# Fitting an antibody Fv to ORF060

A tyrosine on a helix near the N-terminus was the landmark of this site on ORF060, a protein from Bacilli. Every binding effect described here is a computer prediction, as is every structure, and none was measured.

Target: MDTNKLKSKLVYNKIDPSTLLDSLKEKGINISKSSYYKRMRGEVEFSLSEIRSIADILELTPEEIMDIFFN

Starting Fv: VH: EVKLEESGGGLVQPGGSMKLSCAASGFRFGLRFLDWVRQSPEKGLEWVAEIKIKKDNYATNYAESVKGRFTISRDDSRSVVYLQMNNLKPEDTGIYYCTGRAYRYWGQGTTLTVSS VL: DIVLTQSPASLAVSLGQRATISCRASESVIKEGFDMLNWFQQKAGQPPKFLIYAASNLNSGVPARFSGSGSGTDFSLIIHPVEEDDTAVYFCQQDSPDTTTFGGGTKLEIK

Backbone model:
């Protein structure tokens, strides 16, 4: 995962982590703030369902999904 | 498909008022800030106003040239953003664009002409 | 407000050559570790089209012949090789949390 590209997408889209986590919760994905930051530090991987939900919330294209999460 | 459609432009006399509307679809309207940007031959592209989301209590920001005269608002249930413009001046003449998803999507614009 | 100064105001470039458009900010546009400087293309009678975000990142679907460079206050949009379809006005934009401003634009013509 390219953490800097994911961060740039959040900053550029003006979506802060709390807004992202709240939107994930609405999709049935419960990630605590600490668990989120473990993923952003690379200590834990996002699951496929988490990646799909993040991509939906951020409205990422297939190209962006591959570029951020799968290389 | 993302769609932004502005309406409400037209001819108005100096000192008059007008309200623009922008109907949005095809993206997560409630998660996105919305902006109005205008364009004229004299000034080019000029940001006008921003409205944030419900989590931010719909906080707004305005260009200095329009503060106190313009009011941006939104209706998340209808996916519409508005621009109320009061005390209009000839300098406000231009094409007004509604833009969303951090300027990735733009409407076709609606023309405001402020002239006697 | 952050003033963006573009140069040149107009540019004529031969087909297949390199076009370079400069944007200078009156103060740093770095926010949270990223250059909040974007590039747009506008063709006659159309709204602006988003090209590049955060100084150097191509928006999806933008041809690889477009590139952006720079950091802090000095930025460039580079088009190489230039094609007929690139005739347009190009704008830089800084996007801060409270305000946003645009450059004055650079008209590119293919000669």

Numbering runs sequentially along each chain. Binder residues carry a VH or VL label, and unlabelled residues are the target's.

Initially, VL Met36 and Tyr53 lay against that tyrosine, Tyr12. VH Glu50 and VL Asp95 formed salt bridges with Lys14, while VH arginines addressed the acidic stretch from Asp56 to Glu59. Each design was compared with the reference, the best design up to that point.

## The first helix and the acidic stretch

Introducing VH G26D and VL F34T lowered predicted affinity. VH Gly26 had grazed Glu59, and VL Phe34 in CDR-L1 had covered Lys7, Ser8 and Val11. The variant had no reliable pose, but threonine would probably have covered less of that helix, and aspartate may have repelled Glu59.

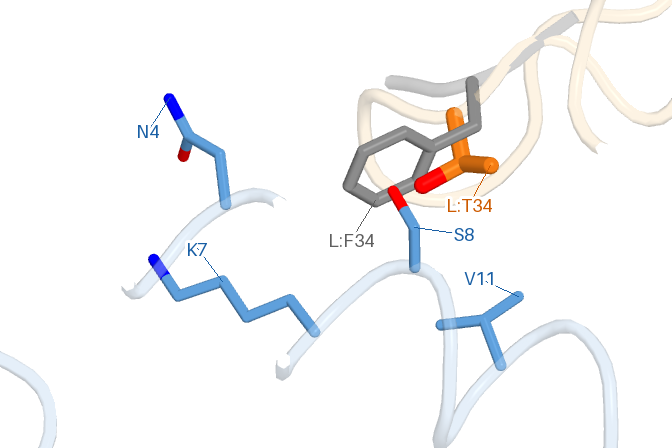
VL F34T near Lys7, Ser8 and Val11, with the old side chain gray, the new one orange and target residues blue. The close-ups each come from a single predicted structure, whose polar contacts are dashed; the text follows the consensus of the predictions, so the two can differ.

The VH R28K/R101K/R104L change seemed to help greatly in the model and became the reference. VH Lys28 kept the Asp56 salt bridge and shed the arginine's close approach to Lys27. VH Leu104 likewise removed a positive charge near Lys9. VH Lys101 retained hydrogen bonds to the Leu58 and Glu59 backbone, though not the Glu59 salt bridge. Elsewhere, VH Lys55 gained a salt bridge to Asp22, and VL Ser60 reached Thr61 and Glu64. Reduced repulsion was a plausible explanation, although no mutation was tested alone.

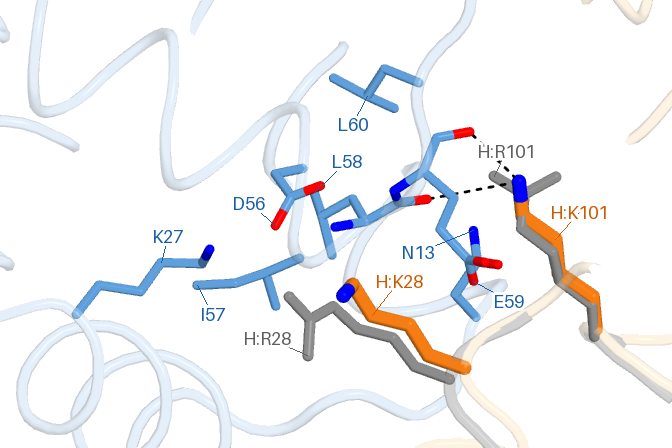
VH R28K/R101K near Lys27, Asp56, Leu58 and Glu59.

For VH L31F/I53L/A102W, predicted affinity fell far below the reference. VH Leu31 and Ile53 had only brushed the target around Thr19, whereas VH Ala102 in CDR-H3 had nestled against Tyr12 with a backbone hydrogen bond. No dependable complex emerged, possibly because tryptophan was too large for so close an approach.

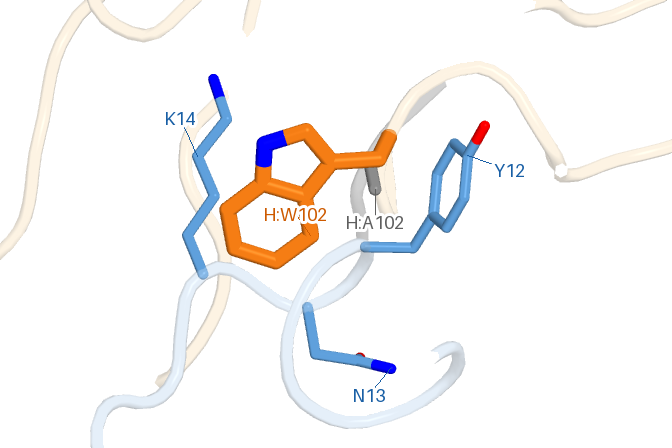
VH A102W beside Tyr12, Asn13 and Lys14.

## Around Lys14 and the flanks of the site

Introducing VH G26T/L31R and VL D95W sharply reduced predicted affinity. The VH positions had made only glancing contacts, but VL Asp95 in CDR-L3 had paired with Lys14, a salt bridge tryptophan cannot form. With the pose unresolved, that loss remained only a likely contributor.

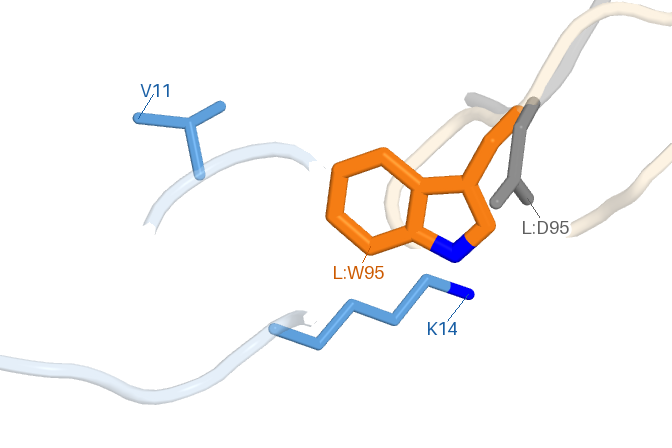
VL D95W near Val11 and Lys14, with the variant laid onto the earlier design's pose.

The VH K55R and VL Y53L/S60H changes seemed to hurt predicted binding badly. VH Arg55 kept the Asp22 salt bridge and added a hydrogen bond to Ser18, and VL Leu53 still met Tyr12. However, VL His60 held only Glu63, losing the serine's contacts with Thr61 and Glu64, and the VL Gly61 backbone bond to Glu63 disappeared. That flank may have needed a small polar side chain.

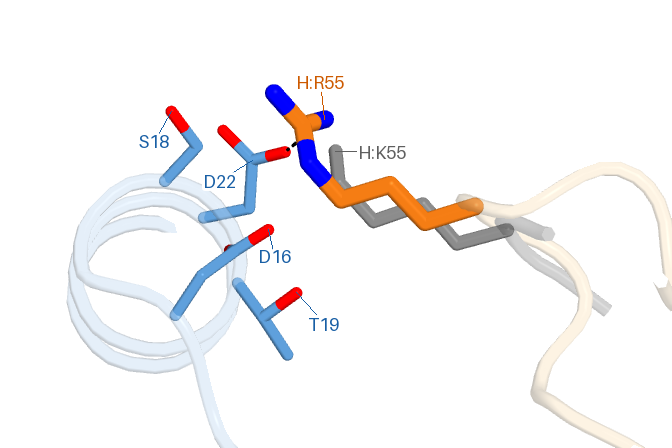
VH K55R near Ser18, Thr19 and Asp22.

With VL M36Q/N57R, predicted affinity improved, and this design became the reference. VL Gln36 gave up the methionine's contact with Tyr12 and merely skimmed Val11. In CDR-L2, VL Asn57 had lacked a steady partner, but arginine lay along Lys5 and Ser8 and hydrogen-bonded to Ser8. Its reach probably outweighed the lost packing.

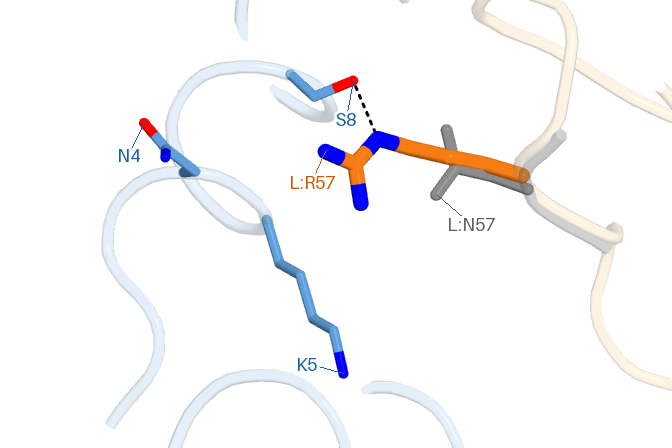
VL N57R near Asn4, Lys5 and Ser8.

## CDR-H1, CDR-H3 and the neighbouring VL loops

Introducing VH R32V and VL A54V cut predicted affinity steeply, leaving no trustworthy pose. VH Arg32 had linked Asn13, the Leu58 backbone and the Glu59 carboxylate, and valine offers neither the charge nor the hydrogen-bond donors for that job. VL Ala54 had only grazed Ser8.

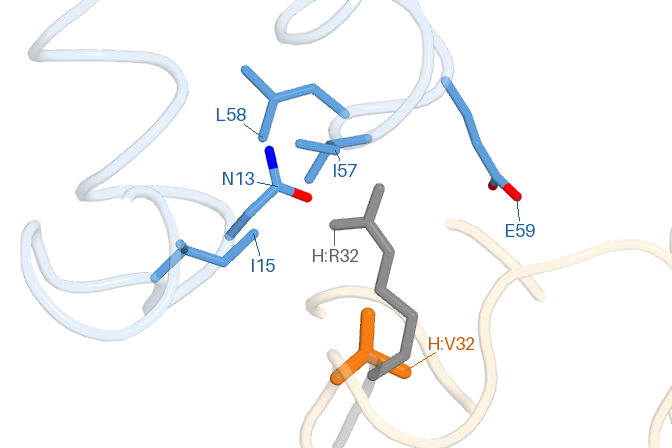
VH R32V near Asn13, Leu58 and Glu59.

The VH K101Y/A102E change seemed very damaging to modelled binding. VH Lys101 had bonded to the Leu58 and Glu59 backbone, where an ammonium group suits carbonyl oxygens. The binding mode became uncertain, perhaps because tyrosine could not substitute, or because glutamate fitted poorly where alanine had met Tyr12.

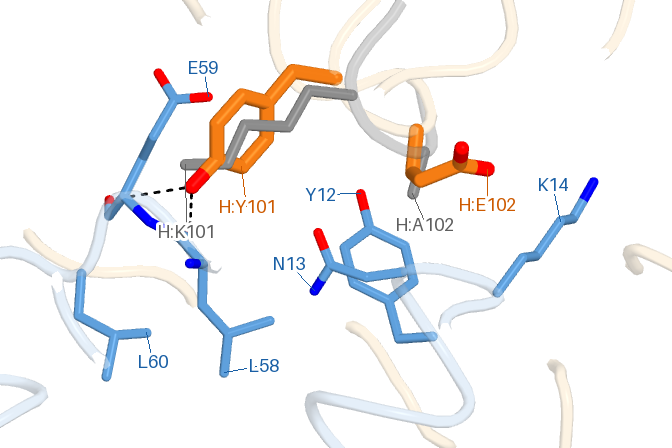
VH K101Y/A102E near Tyr12, Leu58 and Glu59.

For VH G26L/R32H/A102V, predicted affinity was greatly diminished, and the Fv could not be placed with confidence. Histidine, shorter and mostly neutral, was unlikely to reproduce the VH Arg32 network. Valine added branching beside Tyr12, and leucine replaced a flexible glycine near Glu59, so any of the three could have contributed.

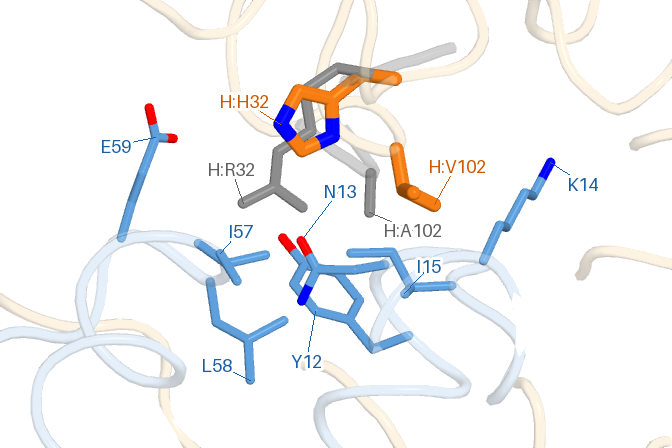
VH R32H/A102V near Tyr12, Asn13, Leu58 and Glu59.

Introducing VH L104Y and VL E32D/R57H lowered predicted affinity substantially. VL His57 only skimmed Ser8, losing the arginine's hydrogen bond and its Lys5 contact. The shorter VL Asp32 no longer rested on Val11, VH Tyr104 lost the leucine's light touch on Tyr12, and VL Tyr53 slipped off Lys9. Together, these losses suggested a looser grip on the first helix.

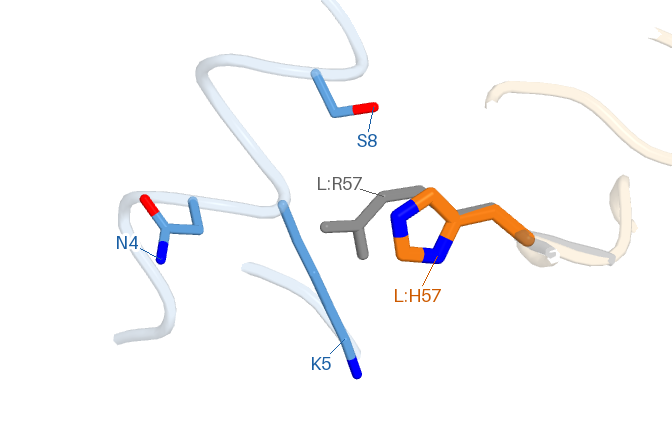
VL R57H near Lys5 and Ser8.

The VH R32K/F33M and VL F34W changes seemed to hurt predicted binding severely, and no convincing pose remained. Lysine preserved the charge of VH Arg32, but not the broad guanidinium group that shared hydrogen bonds among its partners. The phenylalanines against Lys14 and the Lys7 to Val11 surface changed too, so the lysine could not be singled out.

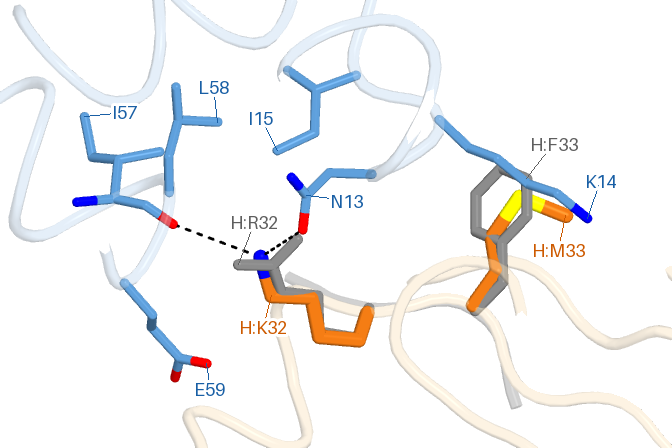
VH R32K/F33M near Asn13, Lys14 and Glu59.

## Tyr12 and the approach from CDR-H2

With VH D56N/A102S and VL R57I, predicted affinity dropped below the reference. VH position 56 lacked a steady contact before and after. VH Ser102 kept the alanine's interactions and added a hydrogen bond to the Tyr12 backbone. VL Ile57 lost Lys5 and could not hydrogen-bond to Ser8, which made it the likeliest cause.

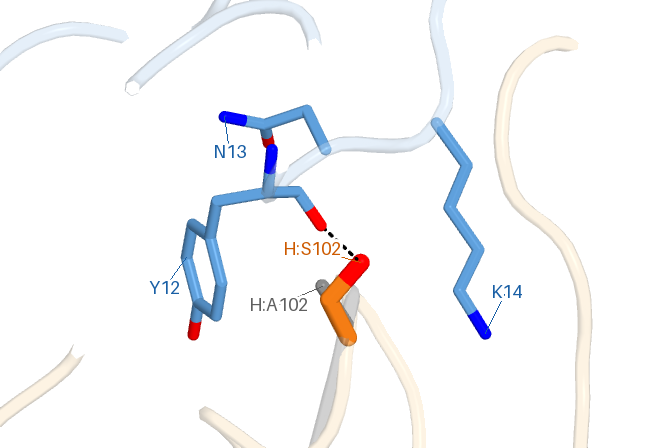
VH A102S beside Tyr12, Asn13 and Lys14.

Introducing VH F27N/R32Y and VL E32K reduced predicted affinity heavily. VH Phe27 had brushed Glu59, and VL Glu32 had rested on Val11. No reliable complex was obtained to explain the drop, but tyrosine could not supply the VH Arg32 salt bridge, and the new lysine may have been repelled by the lysine-rich helix.

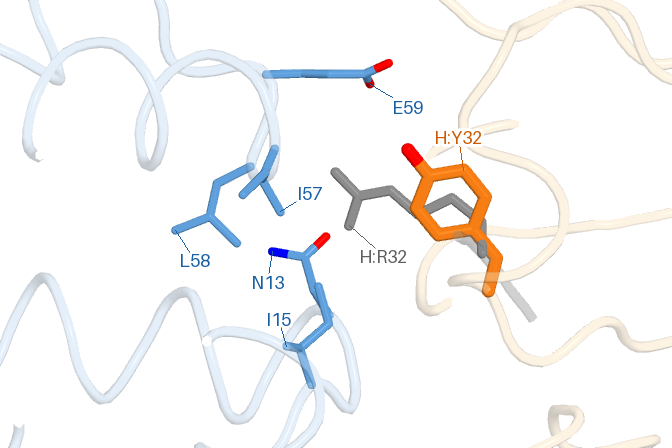
VH R32Y near Asn13, Leu58 and Glu59.

The VL Y53M/D95R change seemed to cost a great deal of predicted affinity. The framework residue VL Tyr53 had spanned Ser8, Lys9 and Tyr12, whereas methionine reached only Tyr12. VL Arg95 bonded to the Tyr12 backbone but replaced the Lys14 salt bridge with a like-charge pairing, and VH Lys101 lost its Leu58 bond. New contacts elsewhere apparently did not compensate.

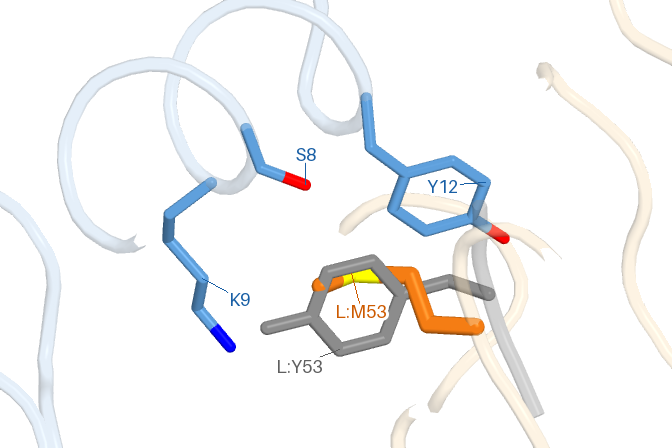
VL Y53M near Ser8, Lys9 and Tyr12.

For VH D56Y/A102S and VL K31Y, predicted affinity improved, making this the reference. VH Tyr56 hydrogen-bonded to Asp16, where the aspartate had found no steady partner. VH Ser102 again added its bond to the Tyr12 backbone, this time with VL Arg57 intact. VL Tyr31 only grazed Val11, as the lysine had. The new hydrogen bonds plausibly helped, though their shares could not be separated.

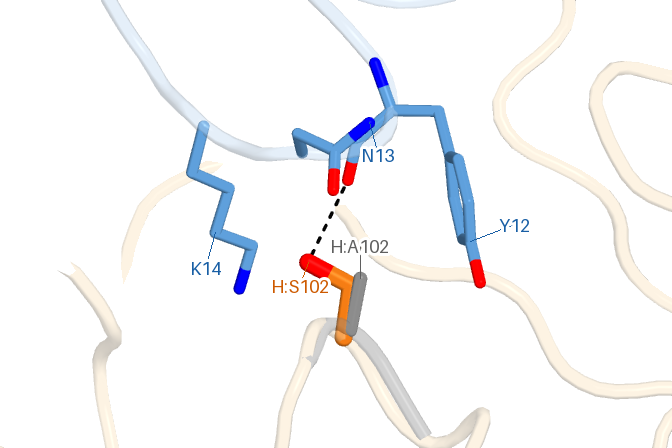
VH A102S next to Tyr12, Asn13 and Lys14.

Introducing VH K55I/S102M lowered predicted affinity markedly. VH Ile55 kept Thr19 but lost Ser18 and the Asp22 salt bridge. VH Met102 spread across Tyr12, Asn13 and Lys14 but gave up the serine's extra hydrogen bond, and VL Ser60 let go of Thr61. Added packing appeared a poor exchange for those polar contacts.

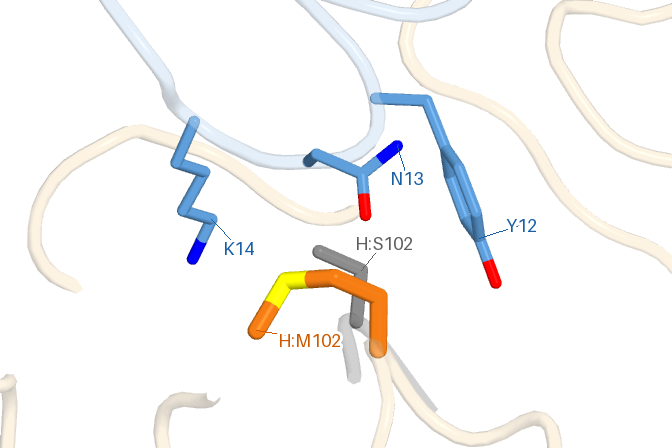
VH S102M beside Tyr12, Asn13 and Lys14.

## What the predictions favor on ORF060

The best design combined VH R28K/D56Y/R101K/A102S/R104L with VL K31Y/M36Q/N57R. Its modelled interface was confident, and its predicted binding far exceeded that of the starting Fv.

Final Fv: VH: EVKLEESGGGLVQPGGSMKLSCAASGFKFGLRFLDWVRQSPEKGLEWVAEIKIKKYNYATNYAESVKGRFTISRDDSRSVVYLQMNNLKPEDTGIYYCTGKSYLYWGQGTTLTVSS VL: DIVLTQSPASLAVSLGQRATISCRASESVIYEGFDQLNWFQQKAGQPPKFLIYAASRLNSGVPARFSGSGSGTDFSLIIHPVEEDDTAVYFCQQDSPDTTTFGGGTKLEIK

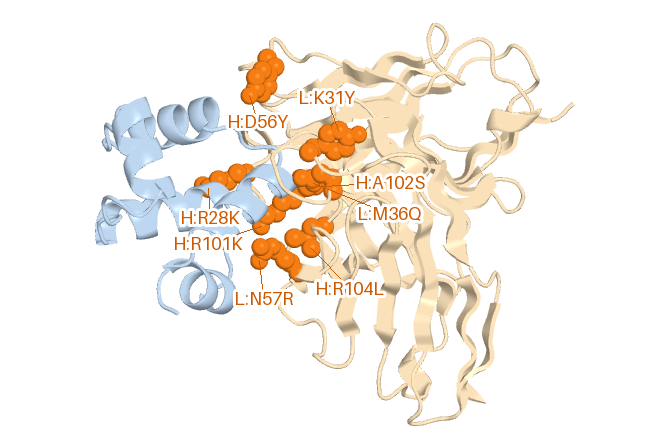
The whole final complex, with the target pale blue, the binder pale orange and side chains that differ from the start as orange spheres.

Because mutations always came in groups, each positional preference was an inference. Along the first helix, the predictions favored aromatic cover from VL Phe34, Phe50 and Tyr53, a long hydrogen-bond donor at VL Arg57, and a small residue, serine or alanine, at VH 102 against Tyr12. Lys14 was served by the acids VH Glu50 and VL Asp95, with VH Phe33 alongside.

The stretch from Asp56 to Glu59 suited positive donors: lysines at VH 28 and 101, and arginine at VH 32, where every design carrying a replacement lost its pose. On the flanks, VH Lys55 paired with Asp22, VH Tyr56 bonded to Asp16, and the small, polar VL Ser60 met Thr61.

The predictions argued against bulk at VH 102, against trading salt bridges for hydrophobic contact, and against positive charges crowding Lys9, Lys14 or Lys27.